# A nanobody against a DUF3168 domain-containing protein

A tryptophan lies in a β-strand of the target, a DUF3168 domain-containing protein from a Verrucomicrobiota bacterium. Its broad aromatic ring is the landmark of a site that also includes a run of acidic residues. The structures and outcomes described for the nanobody variants here were all computed, and none was tested experimentally.

Target sequence: MPETTTSGEQILEAVVAGPDGANRLFTVTGAANVQILASGDPDPVNPTWTFLVGPTLTRGQFYRAIAAASVASQGVSKRGVPSDYTVQINSVEADWDDESERVEVRVELFLSSSRATVNVNQLRYWVTILAQI

Starting nanobody: QVQLQESGGGLVQPGGSLRLSCAASGFTFSDKTMSWVRQAPGEGREWVSYIKRLGDSKYYADSVKGRFTIARDNVKNTLYLLMDSLKSDDTAVYYCARVEHTEIYHEWHLKYDVWGQGTQVTVSS

Predicted complex (target, then binder):
């Protein structure tokens, strides 16, 4: 079983004008190595993965985060003909997590198939974090 | 000693309501994400809902969304699950559990480091 981890995080930081003065903008990219063992056959499934990204920020520093994600690695095993499958990202949410004091990204997938099994192994993410100085 | 103790289970008719409570002791309750997990007879454990430390971020399994409400009272160190519109499929032992913080997780397979003893909920006509 592949290990579930995050890896390859890169952070770019800039100072920007914000609603209440100067803020910091972080752009964070990286990978979430996941294992989604679901065919969505006969019924679709919506597995949801959550992971931490970016720097530690206090409650008072955090203003907002937004995120995007994509499937970077997947496999399909066909069990019959004809076969089909759908892999989709339904939503990507990002918010400050009070326990870790980091931004938490929450990715909900949609998996559906007929006579096929789909593995999703890696998501790649892009997160913008706005924080006060 | 870290403890979680559930209460409020019982027998209820379909369409009925029930409120579960979980009393926490031996740790700083307000610092921890908390969860409800259920286990139907002969089945594996199924995540039901979790709630973040401050109570403003709450998440539900699709099977209970719109019918169940999770809440916490950090003054009384108590976790709640309000269950409405109960169905026979909701029959299970319901566990209160403390979520172990991890850097990456699947909502259906959270890691838990403290479990309660469980409370039986039976939905039967």
């Amino acid at each position: 079983m592949p290990e579930t981890t995050t890896s390859g995080e890169q952070i770019l930081e800039a100072v920007v004008a914000g609603p209440d003065g100067a803020n910091r903008l972080f752009t964070v990219t990286g990978a979430a190595n996941v294992q989604i063992l679901a065919s969505g056959d006969p019924d679709p499934v919506n597995p949801t993965w959550t992971f931490l990204v970016g720097p530690t920020l206090t409650r008072g520093q955090f203003y907002r985060a937004i995120a995007a994600a994509s499937v970077a690695s997947q496999g399909v095993s066909k069990r019959g003909v004809p076969s089909d499958y759908t892999v989709q990202i339904n939503s990507v949410e990002a918010d400050w997590d009070d326990e870790s004091e980091r931004v938490e990204v929450r990715v909900e997938l949609f998996l559906s198939s007929s006579r096929a099994t789909v593995n999703v192994n890696q998501l790649r993410y892009w997160v913008t974090i706005l924080a006060q100085i | 000693q870290v403890q979680l103790q559930e209460s409020g289970g019982g027998l209820v008719q379909p369409g009925g309501s029930l409120r579960l409570s979980c009393a926490a002791s031996g740790f700083t309750f307000s610092d921890k994400t908390m969860s409800w997990v259920r286990q139907a007879p002969g089945e594996g454990r199924e995540w039901v809902s979790y709630i973040k430390r401050l109570g403003d971020s709450k998440y539900y399994a699709d099977s209970v969304k719109g019918r169940f409400t999770i809440a916490r009272d950090n003054v009384k160190n108590t976790l709640y699950l309000l269950m409405d519109s109960l169905k026979s499929d909701d029959t299970a032992v319901y566990y209160c559990a403390r979520v172990e913080h991890t850097e990456i997780y699947h909502e259906w397979h959270l890691k838990y480091d403290v479990w309660g003893q469980g409370t039986q909920v039976t939905v039967s006509s």

Residues are numbered sequentially along each chain, with no antibody numbering convention applied.

In the starting model, the binder's CDR3 loop ran alongside the strand bearing that tryptophan, W49. Binder residues E103, Y105 and E107 paired their backbones with target L52, T50 and T48, while the intervening I104 and H106 rested against the tryptophan. From CDR2, K52 and R53 formed salt bridges with the target's acidic residues. This design was the first running best, and each variant was built on the running best of the time and compared with it.

## 1. E107L

The first change put leucine in place of binder E107, which paired with the backbone of target T48, lay against that residue and formed a salt bridge with target R106. The result was a large predicted loss, and glutamate stayed.

The variant could not be placed reliably on the target. Leucine can make the same backbone hydrogen bonds but has no charge to offer an arginine, so the missing salt bridge was the likely cause.

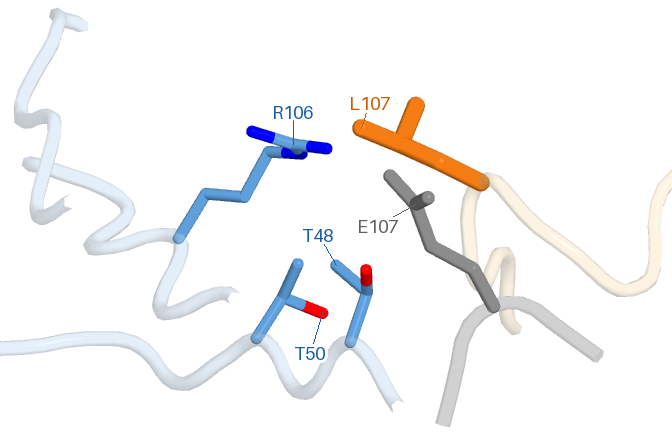
E107L beside target T48, T50 and R106, with the old side chain in gray, the new one in orange and target residues in blue. Only one of the repeated predictions is pictured each time, with dashes for its possible hydrogen bonds; the discussion ignores those that don't recur across predictions.

## 2. W108Q

Binder W108, the next residue in CDR3, leaned on target loop residues N46 and P47 and was changed to glutamine. This variant scored far above the starting design and became the running best.

Q108 made hydrogen bonds to the backbone of target N46 and T48. Nearby, binder Y105 settled against target E104, and binder H106 lost its contact with target P47. A slim amide able to meet backbone polar groups probably suited this end of the strand better than a bulky ring.

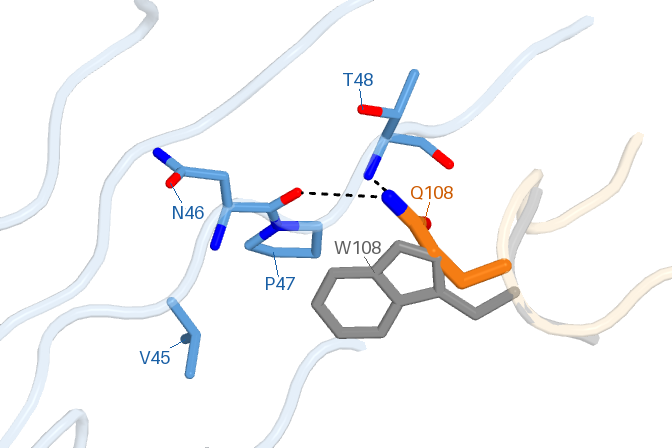
W108Q with target V45, N46, P47 and T48.

## 3. L54K

In CDR2, binder L54 touched target D98 and hydrogen-bonded to it through its own backbone. With lysine in its place the prediction was essentially level, and the change was not kept.

K54 still lay against D98, but the hydrogen bond disappeared, as did the packing of binder Y105 against target E104. No salt bridge formed, which suggests that merely placing a positive charge near an acid was not enough.

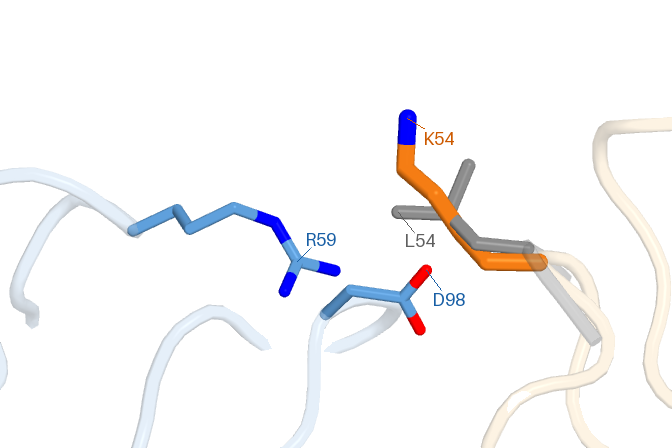
L54K with target R59 and D98.

## 4. D56Y

Tyrosine replaced binder D56, a CDR2 residue that formed a salt bridge with target R59. The variant came out far behind in the prediction and was set aside.

No dependable binding arrangement emerged. The change removed a negative charge next to an arginine and introduced a much larger side chain, and either could have unsettled this edge of the interface.

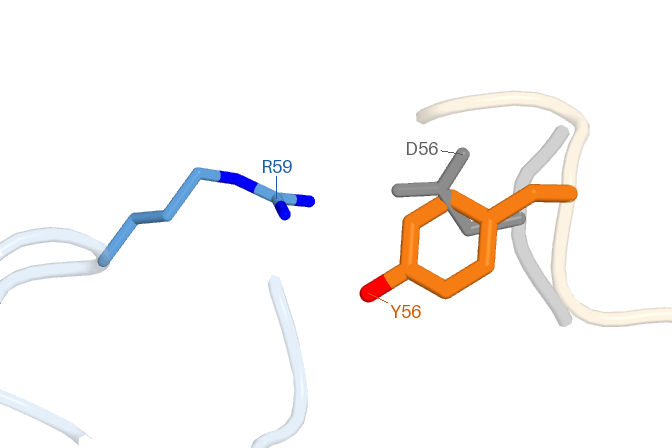
D56Y near target R59, with the variant laid onto the earlier design's pose.

## 5. Y105I

Binder Y105, changed here to isoleucine, sat in the middle of the paired CDR3 segment. It shared backbone hydrogen bonding with target T50, pressed against target T50 and E104, and hydrogen-bonded to the latter. The variant was expected to be a much weaker binder, so tyrosine remained.

Its position on the target was too uncertain for contacts to be read. Isoleucine generally suits β-strands, but it lacks the tyrosine's reach, flat ring and hydroxyl, some of which were presumably needed here.

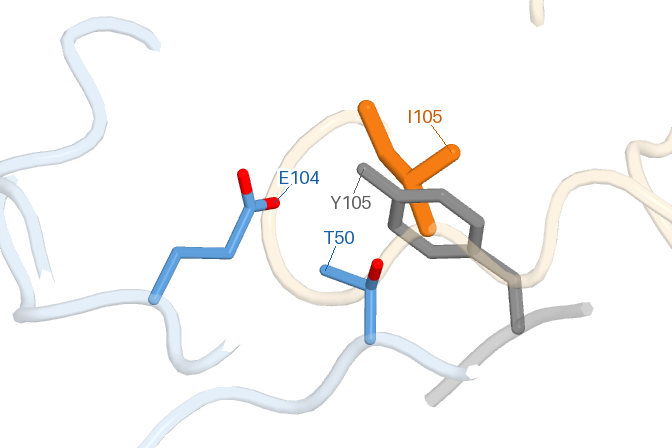
Y105I with target T50 and E104, the variant superimposed on the earlier design's pose.

## 6. L54S/H106S

Serine replaced both binder L54, which touched and hydrogen-bonded to target D98, and binder H106, which rested on target W49. The modelled interface improved, and both changes were carried forward.

S54 only grazed D98, whereas S106 kept the contact with W49. Binder Q108 gained contact with target P47, and binder Y105 ceased to pack against target E104, though their hydrogen bond remained. A smaller residue at 106 may have let the end of the paired segment settle closer, but neither change was tested alone, so neither can be given the credit.

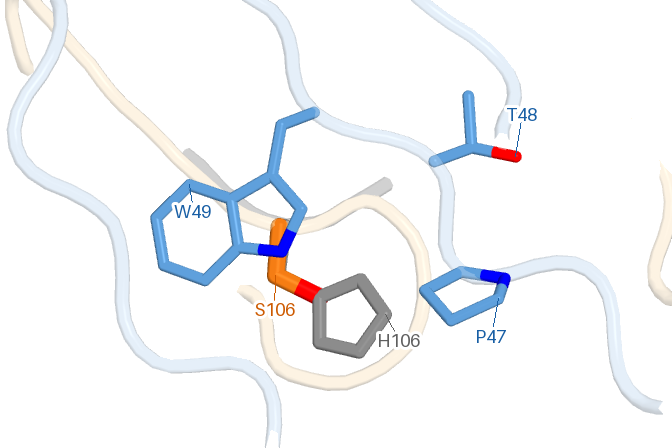
H106S with target P47, T48 and W49.

## 7. I104M/S106P

Binder I104, nestled among target T4, T5, A32, W49 and F51, became methionine, while binder S106, on target W49, became proline. The pair scored far below the running best and was dropped.

M104 left the cluster, instead touching target E3 and pairing with the backbone of target T4. P106 still met W49. Binder E103 lost its salt bridge to target R102, and binder H101 its packing against target E99, although binder T33 gained a backbone hydrogen bond to E99. Methionine may have fitted the cluster poorly, or proline may have distorted the paired segment; their effects could not be separated.

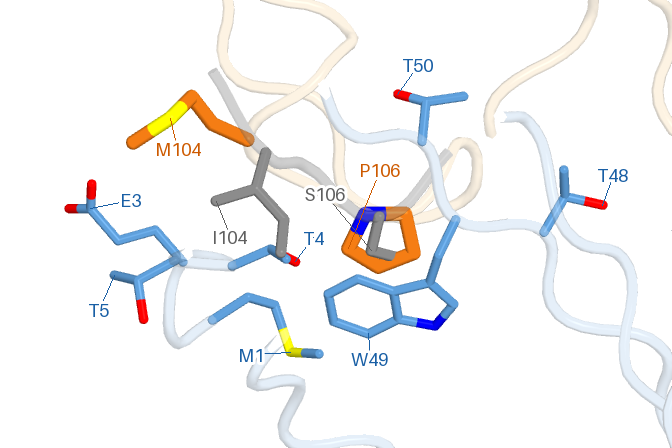
I104M/S106P with target M1, E3, T4, T5, T48, W49 and T50.

## 8. K52R/S106I

This variant put arginine at binder K52, which formed salt bridges with target D97 and E104, and isoleucine at binder S106, beside target W49. A large predicted loss followed, leaving the running best unchanged.

The complex had no trustworthy geometry. Arginine preserves the charge, but its broad tip might not fit between the two acids, and a branched isoleucine might crowd W49. Either change, or both, could have been responsible.

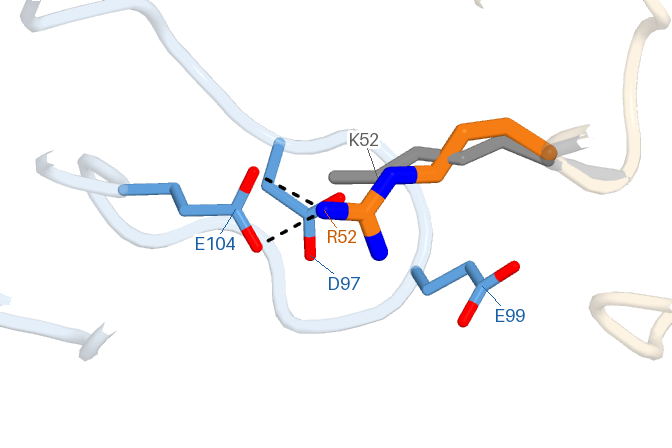
K52R with target D97, E99 and E104.

## 9. S106Y

Binder S106, in contact with target W49, was next changed on its own, to tyrosine. The variant came out behind in the prediction, and serine was retained.

Y106 reached both P47 and W49 of the target, and binder T33 gained a backbone hydrogen bond to target E99. However, binder Q108 lost target P47 and binder I104 lost target A32. The ring seems to have made its extra contact at its neighbours' expense, consistent with a preference for a small residue here.

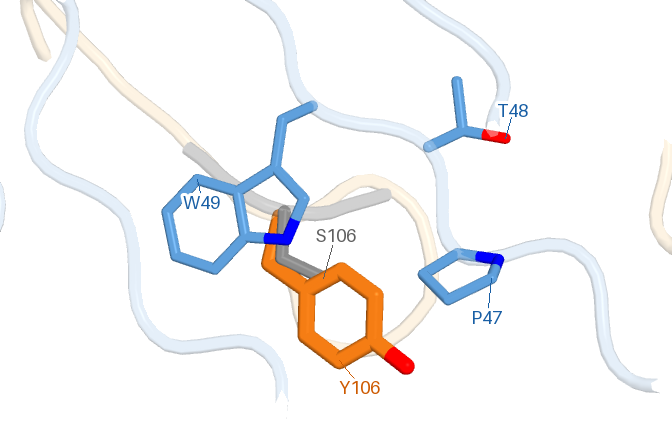
S106Y with target P47, T48 and W49.

## 10. D31Y

In CDR1, binder D31 made only glancing contact with target E99. Changing it to tyrosine gave a variant that scored below the running best and was not kept.

Y31 was just as marginal to E99, and binder S54 gained a backbone hydrogen bond to target D98. These contacts did not explain the loss.

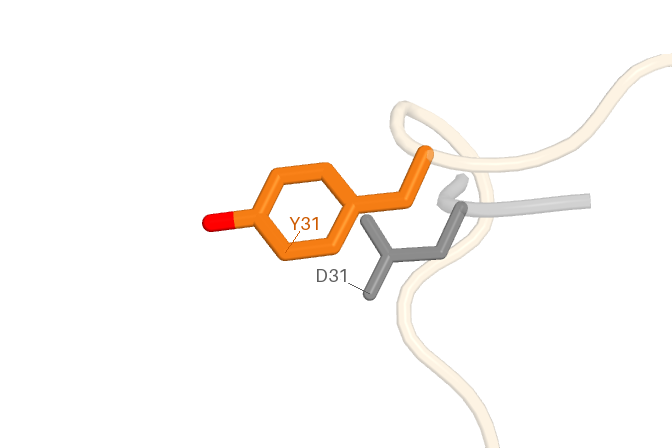
D31Y, with no target residue close enough to be drawn.

## 11. T33E

Glutamate replaced binder T33, a CDR1 residue that hydrogen-bonded to target E99. The modelled interface deteriorated sharply, and threonine stayed.

The prediction yielded no convincing placement of the nanobody. Charge repulsion is a plausible reason: a small hydroxyl able to donate a hydrogen bond had given way to a longer, negatively charged side chain facing the target's acidic loop.

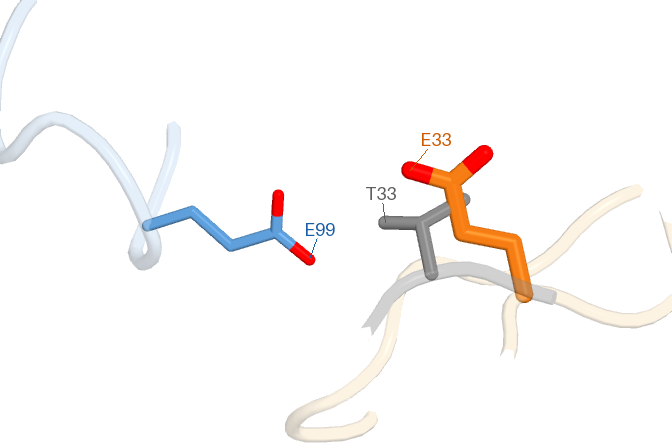
T33E with target E99.

## 12. Y59D/Y105V

Two binder tyrosines changed together. Y59 in CDR2, which lay against target R106, became aspartate, and Y105, which paired with and rested on target T50 while hydrogen-bonding to target E104, became valine. The variant was expected to bind much more weakly and was discarded.

New contacts could not be assigned with confidence. Valine resembles the isoleucine of variant 5, so the change at 105 may have been sufficient to cause the loss. Whether aspartate at 59 could pair usefully with the target's arginine remained unknown.

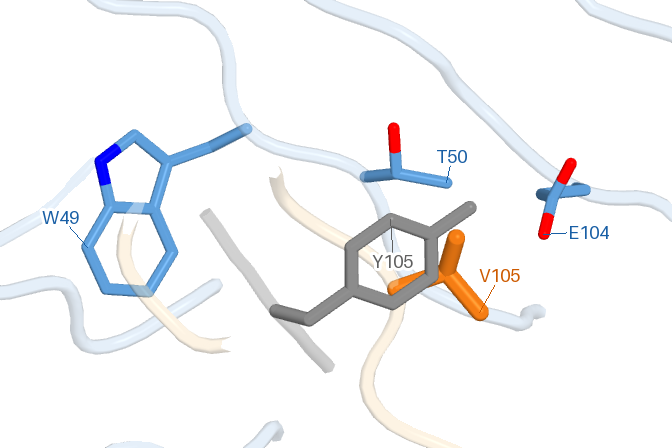
Y105V with target W49, T50 and E104, the variant laid onto the earlier design's pose.

## 13. I104L

Binder I104, surrounded by target T4, T5, A32, W49 and F51, was exchanged for its isomer leucine. This brought a predicted loss, and isoleucine was kept.

L104 touched the same target residues, so the contacts alone did not account for the difference. Isoleucine branches closer to the backbone and favors an extended conformation, which may have given both a closer fit and a steadier strand.

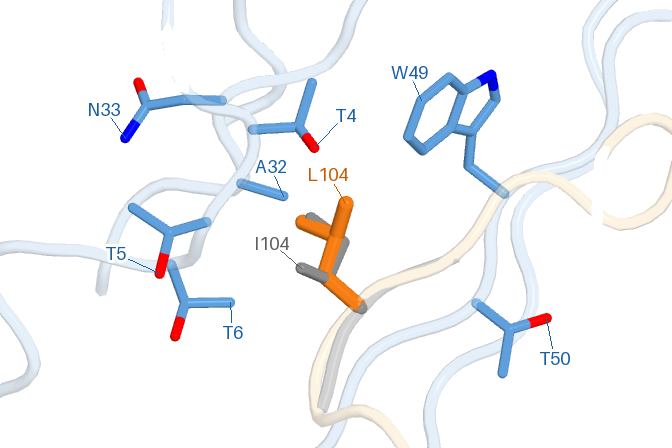
I104L among target T4, T5, T6, A32, N33, W49 and T50.

## 14. H101G/Y105F

Glycine replaced binder H101, a CDR3 residue that hydrogen-bonded to target E99 and lay against E99 and S100. Phenylalanine simultaneously replaced binder Y105, the partner of target T50 and E104. The variant fell far behind in the prediction, and neither change was adopted.

No well-defined complex was predicted. Phenylalanine keeps the ring but lacks a hydroxyl for target E104, while glycine removes a whole side chain and loosens the loop. Because the changes came together, the result did not establish that the hydroxyl itself was essential.

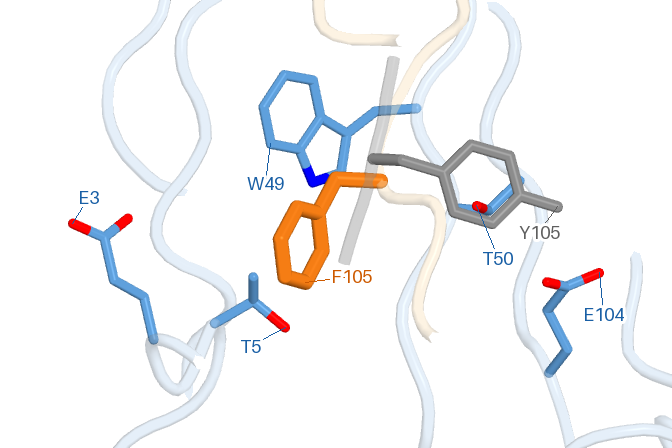
Y105F with target E3, T5, W49, T50 and E104.

## 15. S57K

Binder S57 in CDR2 had no consistent contact with the target and was changed to lysine. The outcome was a predicted gain, making this variant the running best.

K57 lay against target D95, formed a salt bridge with it and hydrogen-bonded to the backbone of target W96. Binder R53 gave up its hydrogen bond to the backbone of target D98 but kept its salt bridge. The long, positive side chain probably helped by reaching an acid the binder had not yet engaged, forming the kind of ion pair that lysine at 54 had not.

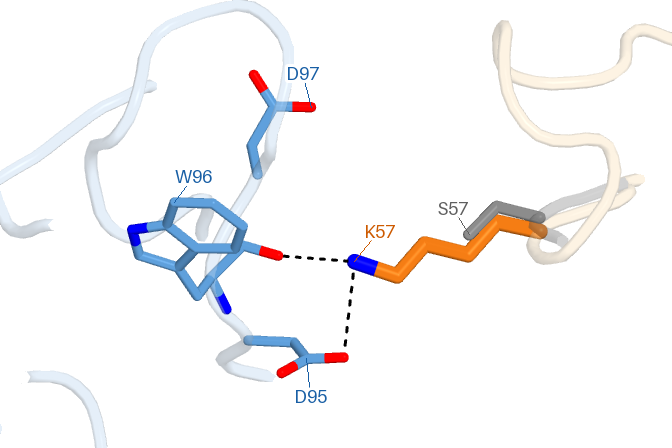
S57K with target D95, W96 and D97.

## 16. E103P/S106P

Proline was introduced at two CDR3 positions. Binder E103 had paired with and rested against target L52 while forming a salt bridge with target R102, and binder S106 had touched target W49. The variant scored far below the running best and was not carried forward.

P103 retained a backbone hydrogen bond with L52 but lost the packing and the salt bridge, and P106 stayed on W49. Binder K57, I104 and Q108 lost their respective contacts with target W96, A32 and P47. The missing charge and the rigidity of proline could both have contributed. S106P was also part of the large loss in variant 7, but was never tested alone.

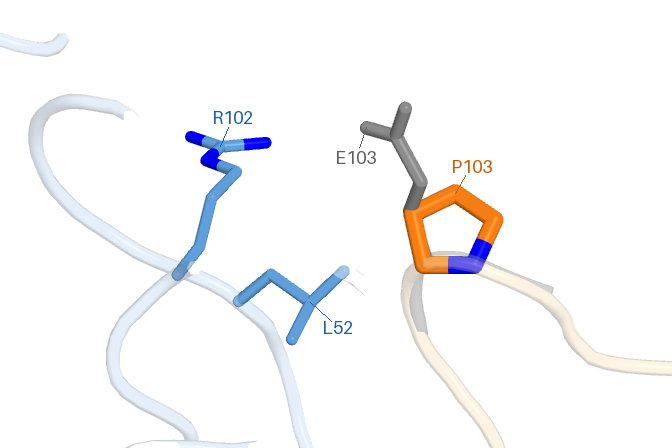
E103P with target L52 and R102.

## The resulting design

The best design overall was variant 15, which carried L54S/S57K/H106S/W108Q. It scored far above the starting nanobody, and its interface was predicted with confidence.

Final nanobody: QVQLQESGGGLVQPGGSLRLSCAASGFTFSDKTMSWVRQAPGEGREWVSYIKRSGDKKYYADSVKGRFTIARDNVKNTLYLLMDSLKSDDTAVYYCARVEHTEIYSEQHLKYDVWGQGTQVTVSS

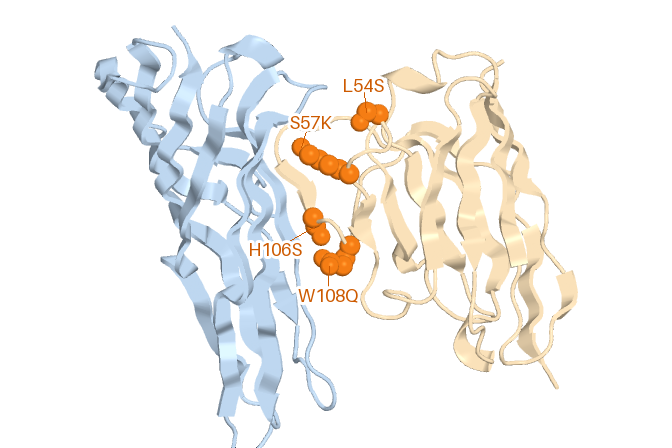
The whole final complex, with the target in pale blue, the binder in pale orange and the side chains that differ from the start as orange spheres.

## What this target wants from a binder

The predictions favor an extended CDR3 whose backbone pairs with target T48, T50 and L52. Along it, they favor glutamates at binder 103 and 107 facing target R102 and R106, and tyrosine at 105 reaching target E104. Isoleucine suits binder 104, against target W49 and F51. A small residue such as serine appears to suit 106, and glutamine at 108 supplies hydrogen bonds to the target backbone.

Opposite the acidic stretch, the models favor positive charges that can reach a partner: binder K52 with target D97 and E104, R53 with target D98, and K57 with target D95. Binder T33 and H101 offer hydrogen bonds to target E99, and binder Y59 rests on target R106, although the separate contributions of binder positions 52, 53, 59 and 101 were not isolated.

The predictions argue against an acid at binder 33, tyrosine in place of the aspartates at 31 and 56, leucine at 104 or 107, a branched aliphatic residue at 105, and a bulky ring at 106 or 108. Proline within the paired segment also looks unfavorable, though that evidence came only from combined changes.